A minibinder for the Brucella suis protein BR0251

The target was the UPF0262 protein BR0251/BS1330_I0252 from Brucella suis biovar 1.

Target sequence: MTADVPNARLVDVELDESIGRSTPDVEHERAVAIFDLIEENSFHPVGDQKGGPYRLKLSLMESRLIFSITRENGDAVATHILSLTPLRRVVRDYFMICESYYQAIRSATPSKIEAIDMGRRGLHNEGSQTLQARLKGKIEVDFDTARRLFTLVCVLHWRG

Starting binder: MKYKITKKQRYFPRFPNFPGSEDFLKFAIAHAAGDEKKAEKYWKKAVEAYEEFYKRMGVKAPEL

A model of the two together, with the target as the first chain:
């Protein structure tokens, strides 16, 4: 019922200067994660009855991610602050298992590759579920959107 | 076609939620098992999905 607003989706994501620039490889992965998110998503700021489509500007301040949401025409919709502290461990563990995965595909047995990949997907799902729960009451997103947002959060912290 | 899975992965996305990632996994498993026929099949499918993604994105795909 509350998801009946028209065009409840993101059409643009901008990274504020506070996030900073990084190496070309990291910048590329950030662009890929943003495009993947924008291509298909469900995104509805709680309490908005006019509908989207929406634009999102992400800013980073200490361990907080700031969601500045506007309509496509620029009208302000909402600003939400998300603490990244509950995600710190799962983001770190996800980076570690992704490294193990890339090493495993070079030399490990099929069964070991499968086991590491299952663990990697499990950590990603855990991070996505945590993020979706932290957004509840602020921004309604489906799980596929939460997964893409979690990937973006990870890439924003990747040093290359 | 020759795949370079053990070589430089600079242009291979590090996060596995990209298009083609399932086929890259199947490729890796088939290759590790010595099943080069399946490995070649899945590599081809993975590359196709990878290139389709970048085509929709409107940028040149990094060379794998």
């Amino acid at each position: 019922m509350t998801a009946d607003v028209p065009n409840a989706r993101l059409v643009d994501v901008e990274l504020d200067e506070s996030i900073g620039r990084s190496t070309p490889d990291v910048e590329h992965e950030r662009a890929v994660a943003i495009f993947d998110l924008i291509e298909e998503n469900s995104f509805h700021p709680v309490g908005d009855q006019k509908g989207g489509p929406y634009r999102l500007k992400l800013s980073l301040m200490e361990s907080r991610l700031i969601f500045s949401i506007t309509r496509e025409n620029g009208d302000a919709v909402a600003t939400h602050i998300l603490s990244l502290t509950p995600l710190r461990r799962v983001v770190r563990d996800y980076f570690m298992i992704c490294e193990s995965y890339y090493q495993a595909i070079r030399s490990a047995t099929p069964s070991k590759i499968e086991a590491i990949d299952m663990g990697r997907r499990g950590l990603h799902n855990e991070g996505s579920q945590t993020l979706q729960a932290r957004l509840k009451g602020k921004i309604e997103v489906d799980f596929d959107t939460a997964r893409r947002l979690f990937t973006l959060v990870c890439v924003l912290h990747w040093r290359g | 076609m020759k795949y370079k899975i053990t070589k430089k992965q600079r242009y291979f996305p590090r996060f596995p939620n990209f298009p083609g990632s399932e086929d890259f996994l199947k490729f890796a498993i088939a290759h590790a098992a010595g099943d080069e026929k399946k490995a070649e099949k899945y590599w081809k499918k993975a590359v196709e999905a990878y290139e389709e993604f970048y085509k929709r994105m409107g940028v040149k795909a990094p060379e794998l």

All structures and changes in binding described here were computed predictions, and none was measured.

The first candidate combined R14F and Y54Q, and was predicted to bind about as well as the starting design, which served as the template. Binder R14 had formed a salt bridge with target E99. Phenylalanine gave this up, but lay against target Y101, Y102 and I105 and hydrogen-bonded through its backbone to Y94 and R120. In the binder's third helix, Q54 kept the tyrosine's hydrogen bond to target H28 but lost its packing against H28 and V32. Gains and losses may have cancelled, and the template was retained.

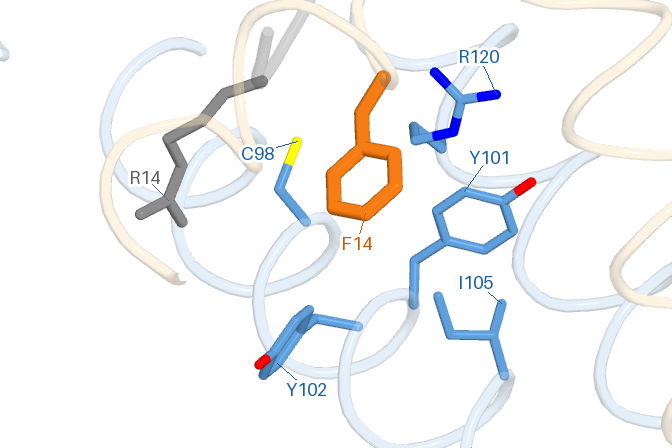
R14F near target Y101, Y102, I105 and R120, with the old binder overlaid on the new pose, the old side chain gray, the new one orange and target residues blue. Each close-up shows one of several predicted models, with close polar atoms joined by dashes; the text counts only contacts that most of the models share.

With Q9V and I29L, the complex was expected to form about as readily as before. In the binder's first helix, Q9 had only grazed target Y102, whereas valine rested against Y102 and R106. In the second helix, L29 kept the isoleucine's contact with target E114 and also reached P110 and I113. The added packing brought no evident advantage, and neither substitution was kept.

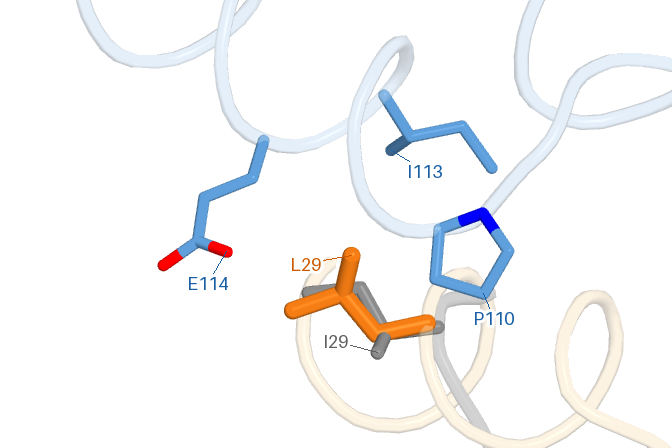
I29L beside target P110, I113 and E114.

The candidate bearing A32V and M57I behaved in the model as a severely compromised binder. Binder A32 had sat against target P110, and M57 against target A31, V32 and F35. Both replacements branch close to the backbone, which could crowd a snug contact or strain a helix. No reliable pose emerged to show which was responsible, and the pair was dropped.

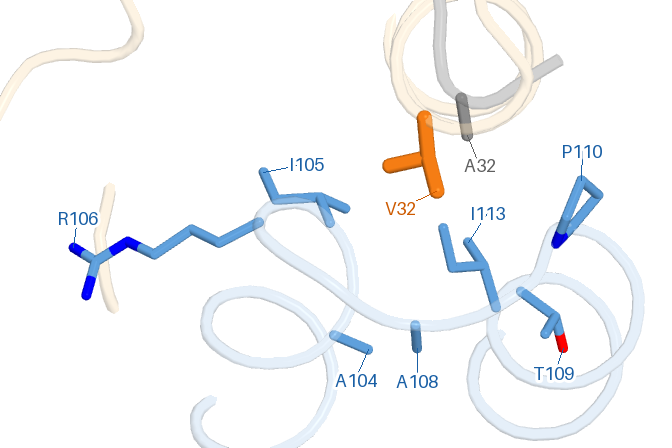
A32V among target I105, T109, P110 and I113.

The predicted binding of the I29R and A32I candidate fell far below the template's. Binder I29 and A32 had met target E114 and P110 respectively, but the altered binder could not be placed with confidence and was discarded. This second setback with a branched residue at position 32 suggested limited room there, although the arginine could also have been at fault.

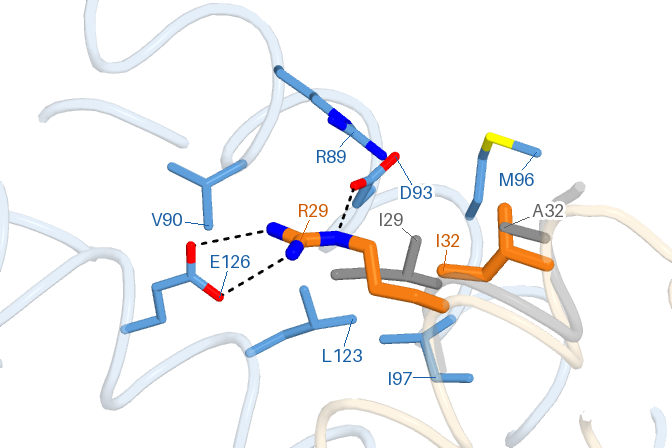
I29R and A32I with target R89, D93, M96 and L123, the old binder overlaid on the new pose.

Carrying A28L, the modelled complex appeared as stable as that of the template. This second-helix position touched target I105 whether it held alanine or leucine. Elsewhere, binder F15 exchanged target Y94 for E29, and binder I5 left target I105. The larger side chain seemed tolerated without finding a new partner, and alanine stayed.

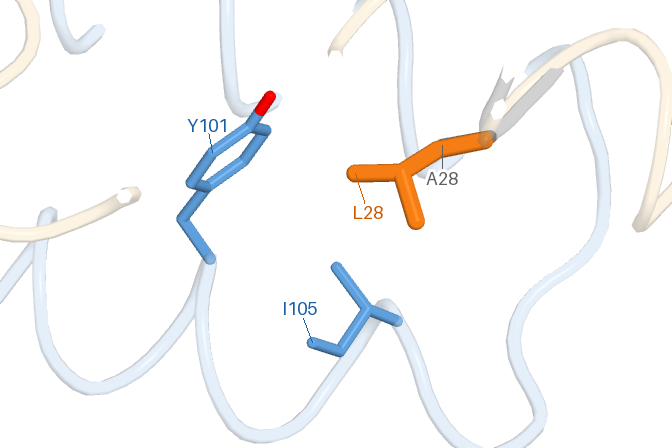
A28L beside target Y101 and I105.

With R10L, computed binding came out probably weaker than for the template. Binder R10, in the first helix, had only brushed target D25, and the leucine variant had no dependable pose. So marginal a contact did not explain the result. The arginine was kept.

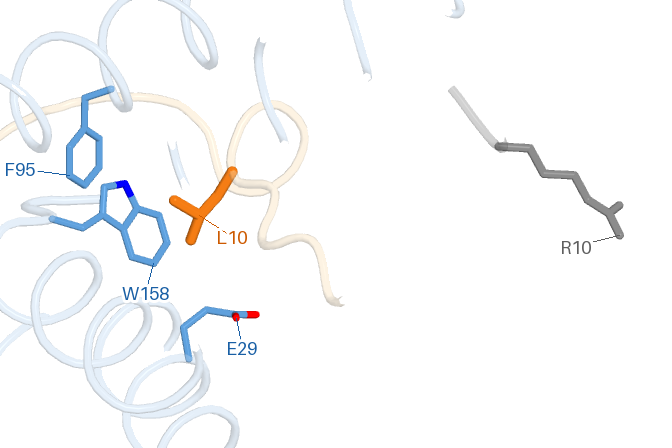
R10L with target E29, F95 and W158, the old binder overlaid on the new pose.

Set against the template, the M57K candidate was predicted to bind about the same. Lysine preserved the methionine's contact with target F35, presumably through its long hydrocarbon stem, but lost A31 and V32. Binder F18 moved against target V32, perhaps compensating, while binder R56 ceased to lean on F35. Methionine was thus not indispensable, but the template was left unchanged.

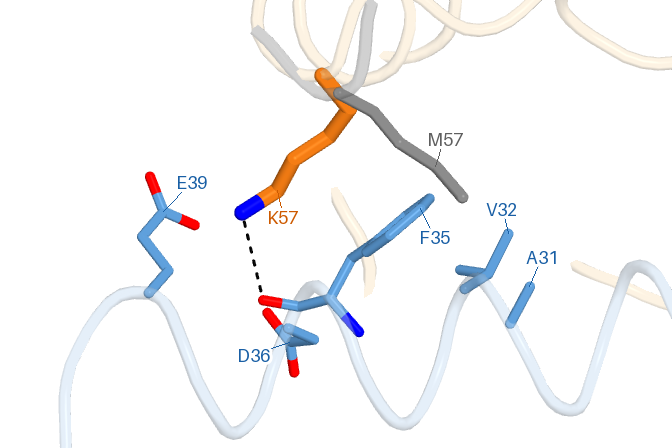
M57K facing target A31, V32, F35, D36 and E39.

When the binder underwent A33L and M57H, its complex was expected to form far less readily. Binder A33, in the second helix, had scarcely reached target P110, while M57 had covered the nonpolar patch around target V32. Leucine may have added unwelcome bulk, or histidine's rigid ring may have fitted poorly where flexible methionine and lysine had served. Without a trustworthy pose the cause remained open, and both were set aside.

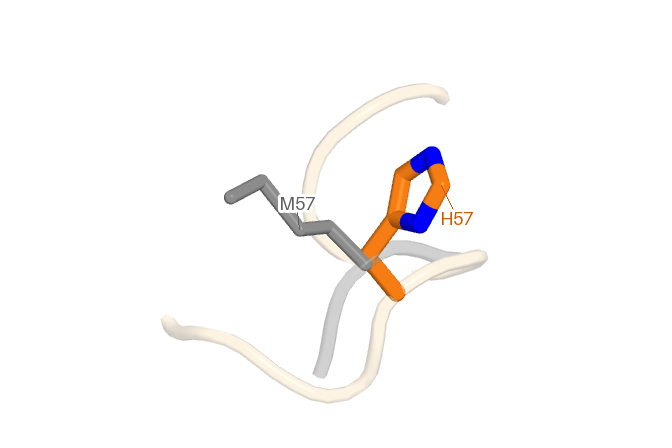
M57H, with the old binder overlaid on the new pose and no target residue near enough to draw.

Candidate R14Q behaved in the prediction as a binder equivalent to the template. The arginine's salt bridge to target E99 and packing against Y102 and W158 gave way to glutamine contacts with target D36, R148 and T151, including hydrogen bonding to R148. As with R14F, the salt bridge appeared replaceable by other interactions. The substitution was not adopted.

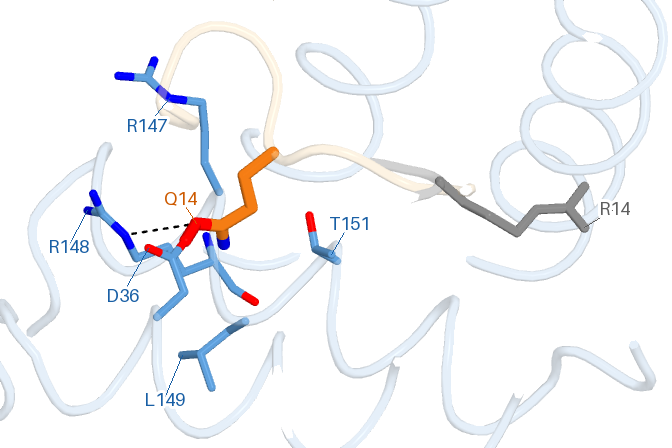
R14Q near target D36, R148 and T151, the old binder overlaid on the new pose.

The P13F and P16F candidate outperformed the template in predicted binding. Position 13, in the binder's first helix, stayed peripheral, grazing target R120 instead of Y102. In the following loop, P16 had touched target Y94, whereas F16 lay against target E29, A33, T151 and V155. Binder F15 also lost its contact with Y94. The larger ring at 16 may have buried more surface, and removing a proline may have relaxed the helix, but neither substitution was tested alone. Both entered the template.

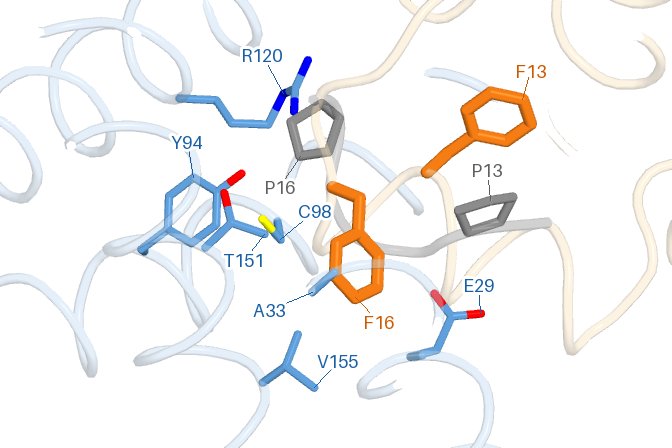
P13F and P16F with target E29, A33, Y94, R120, T151 and V155.

Carrying F16R and F53M, the computed complex appeared much less stable than that of the new template. One substitution put a charge where binder F16 had met a partly nonpolar surface, and the other removed the third-helix ring that had rested on target V32, F35 and D36. Losing either aromatic contact could have been costly, but the pose was too uncertain to tell. Both phenylalanines were retained.

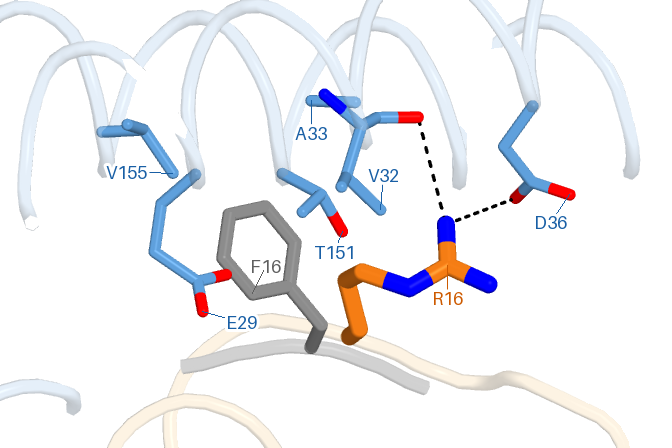
F16R among target E29, V32, A33, D36, T151 and V155.

With H31R, predicted binding came out stronger than for the template. Histidine at this second-helix position had made no consistent contact, and arginine only skimmed target I105 as the binder shifted its pose. That touch hardly accounted for the gain, which may have come from the repositioning. R31 was carried forward.

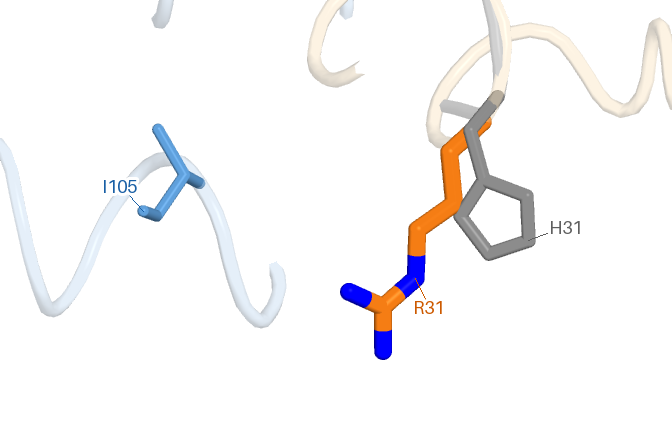
H31R beside target I105.

Compared with that template, the F12R and F18Q candidate was predicted to bind more tightly. Binder F12, in the first helix, had lain against target Y101 and I105, while loop residue F18 had lacked a steady partner. In a shifted pose, both replacements engaged target E29, R12 by a salt bridge and Q18 by a hydrogen bond. Binder R10 gained packing against target I105 and a hydrogen bond to the Y102 backbone, though it approached the like-charged R106. A cation and an amide suit a carboxylate, which plausibly helped, but their shares could not be separated. The pair joined the template.

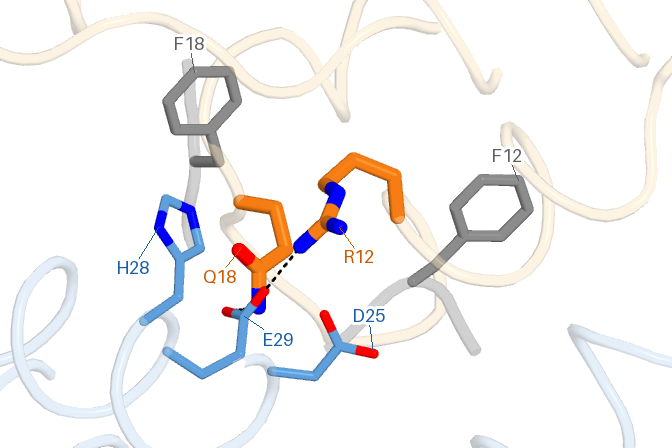
F12R and F18Q with target D25, H28 and E29, the old binder overlaid on the new pose.

After R10L and A28L, the complex was expected to form about as readily as with the template. Both leucines lay against target Y101 and I105. Replacing binder R10 removed the possible repulsion from target R106, but also the hydrogen bond to Y102. As the pose shifted, binder K7 and K8 formed salt bridges with target E99 and D25 respectively, while binder F13 and R14 lost backbone hydrogen bonds to target R120. The exchanges seemed to balance, suggesting that the earlier probable cost of R10L depended on its surroundings. Neither substitution was kept.

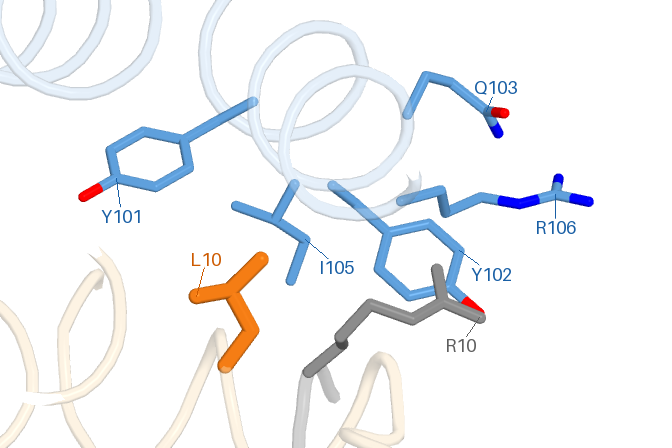
R10L near target Y101, Y102, I105 and R106.

The best design carried F12R, P13F, P16F, F18Q and H31R, and was predicted to bind far better than the starting binder, with a confidently modelled interface.

Final binder: MKYKITKKQRYRFRFFNQPGSEDFLKFAIARAAGDEKKAEKYWKKAVEAYEEFYKRMGVKAPEL

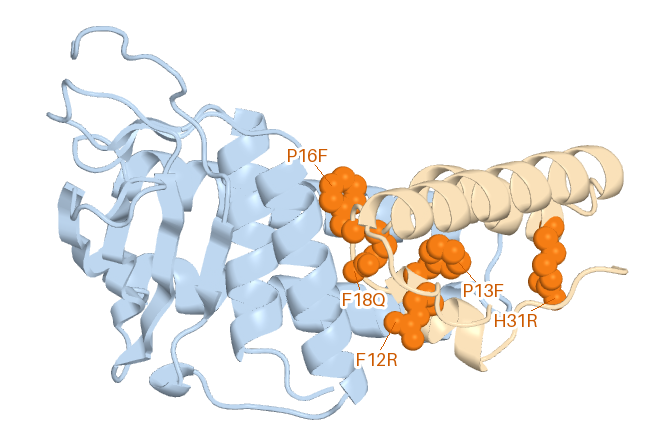
The whole final complex, with the target pale blue, the binder pale orange and side chains that differ from the start as orange spheres.

The predictions favored nonpolar cover for two target regions. Binder F24, L25, A28, I29 and a small A32 lined the stretch from target Y101 to D117, while aromatic F53 and Y54 and a long, flexible residue at 57 covered target H28 to D36. Between them, the binder loop's F15 and F16 met target Y94, with F16 finally settling by R120, R121 and H124 as well. The favored polar groups were binder R12 and Q18 facing target E29, and R31, which ended up hydrogen-bonded to the backbone of target R106. Binder position 14 accepted varied chemistry, and extra aliphatic packing at 9, 28 or 29 offered no clear gain. On the evidence of paired substitutions only, the predictions argued against bulk at 32 or 33, arginine at 16 or 29, isoleucine or histidine at 57, and loss of the ring at 53.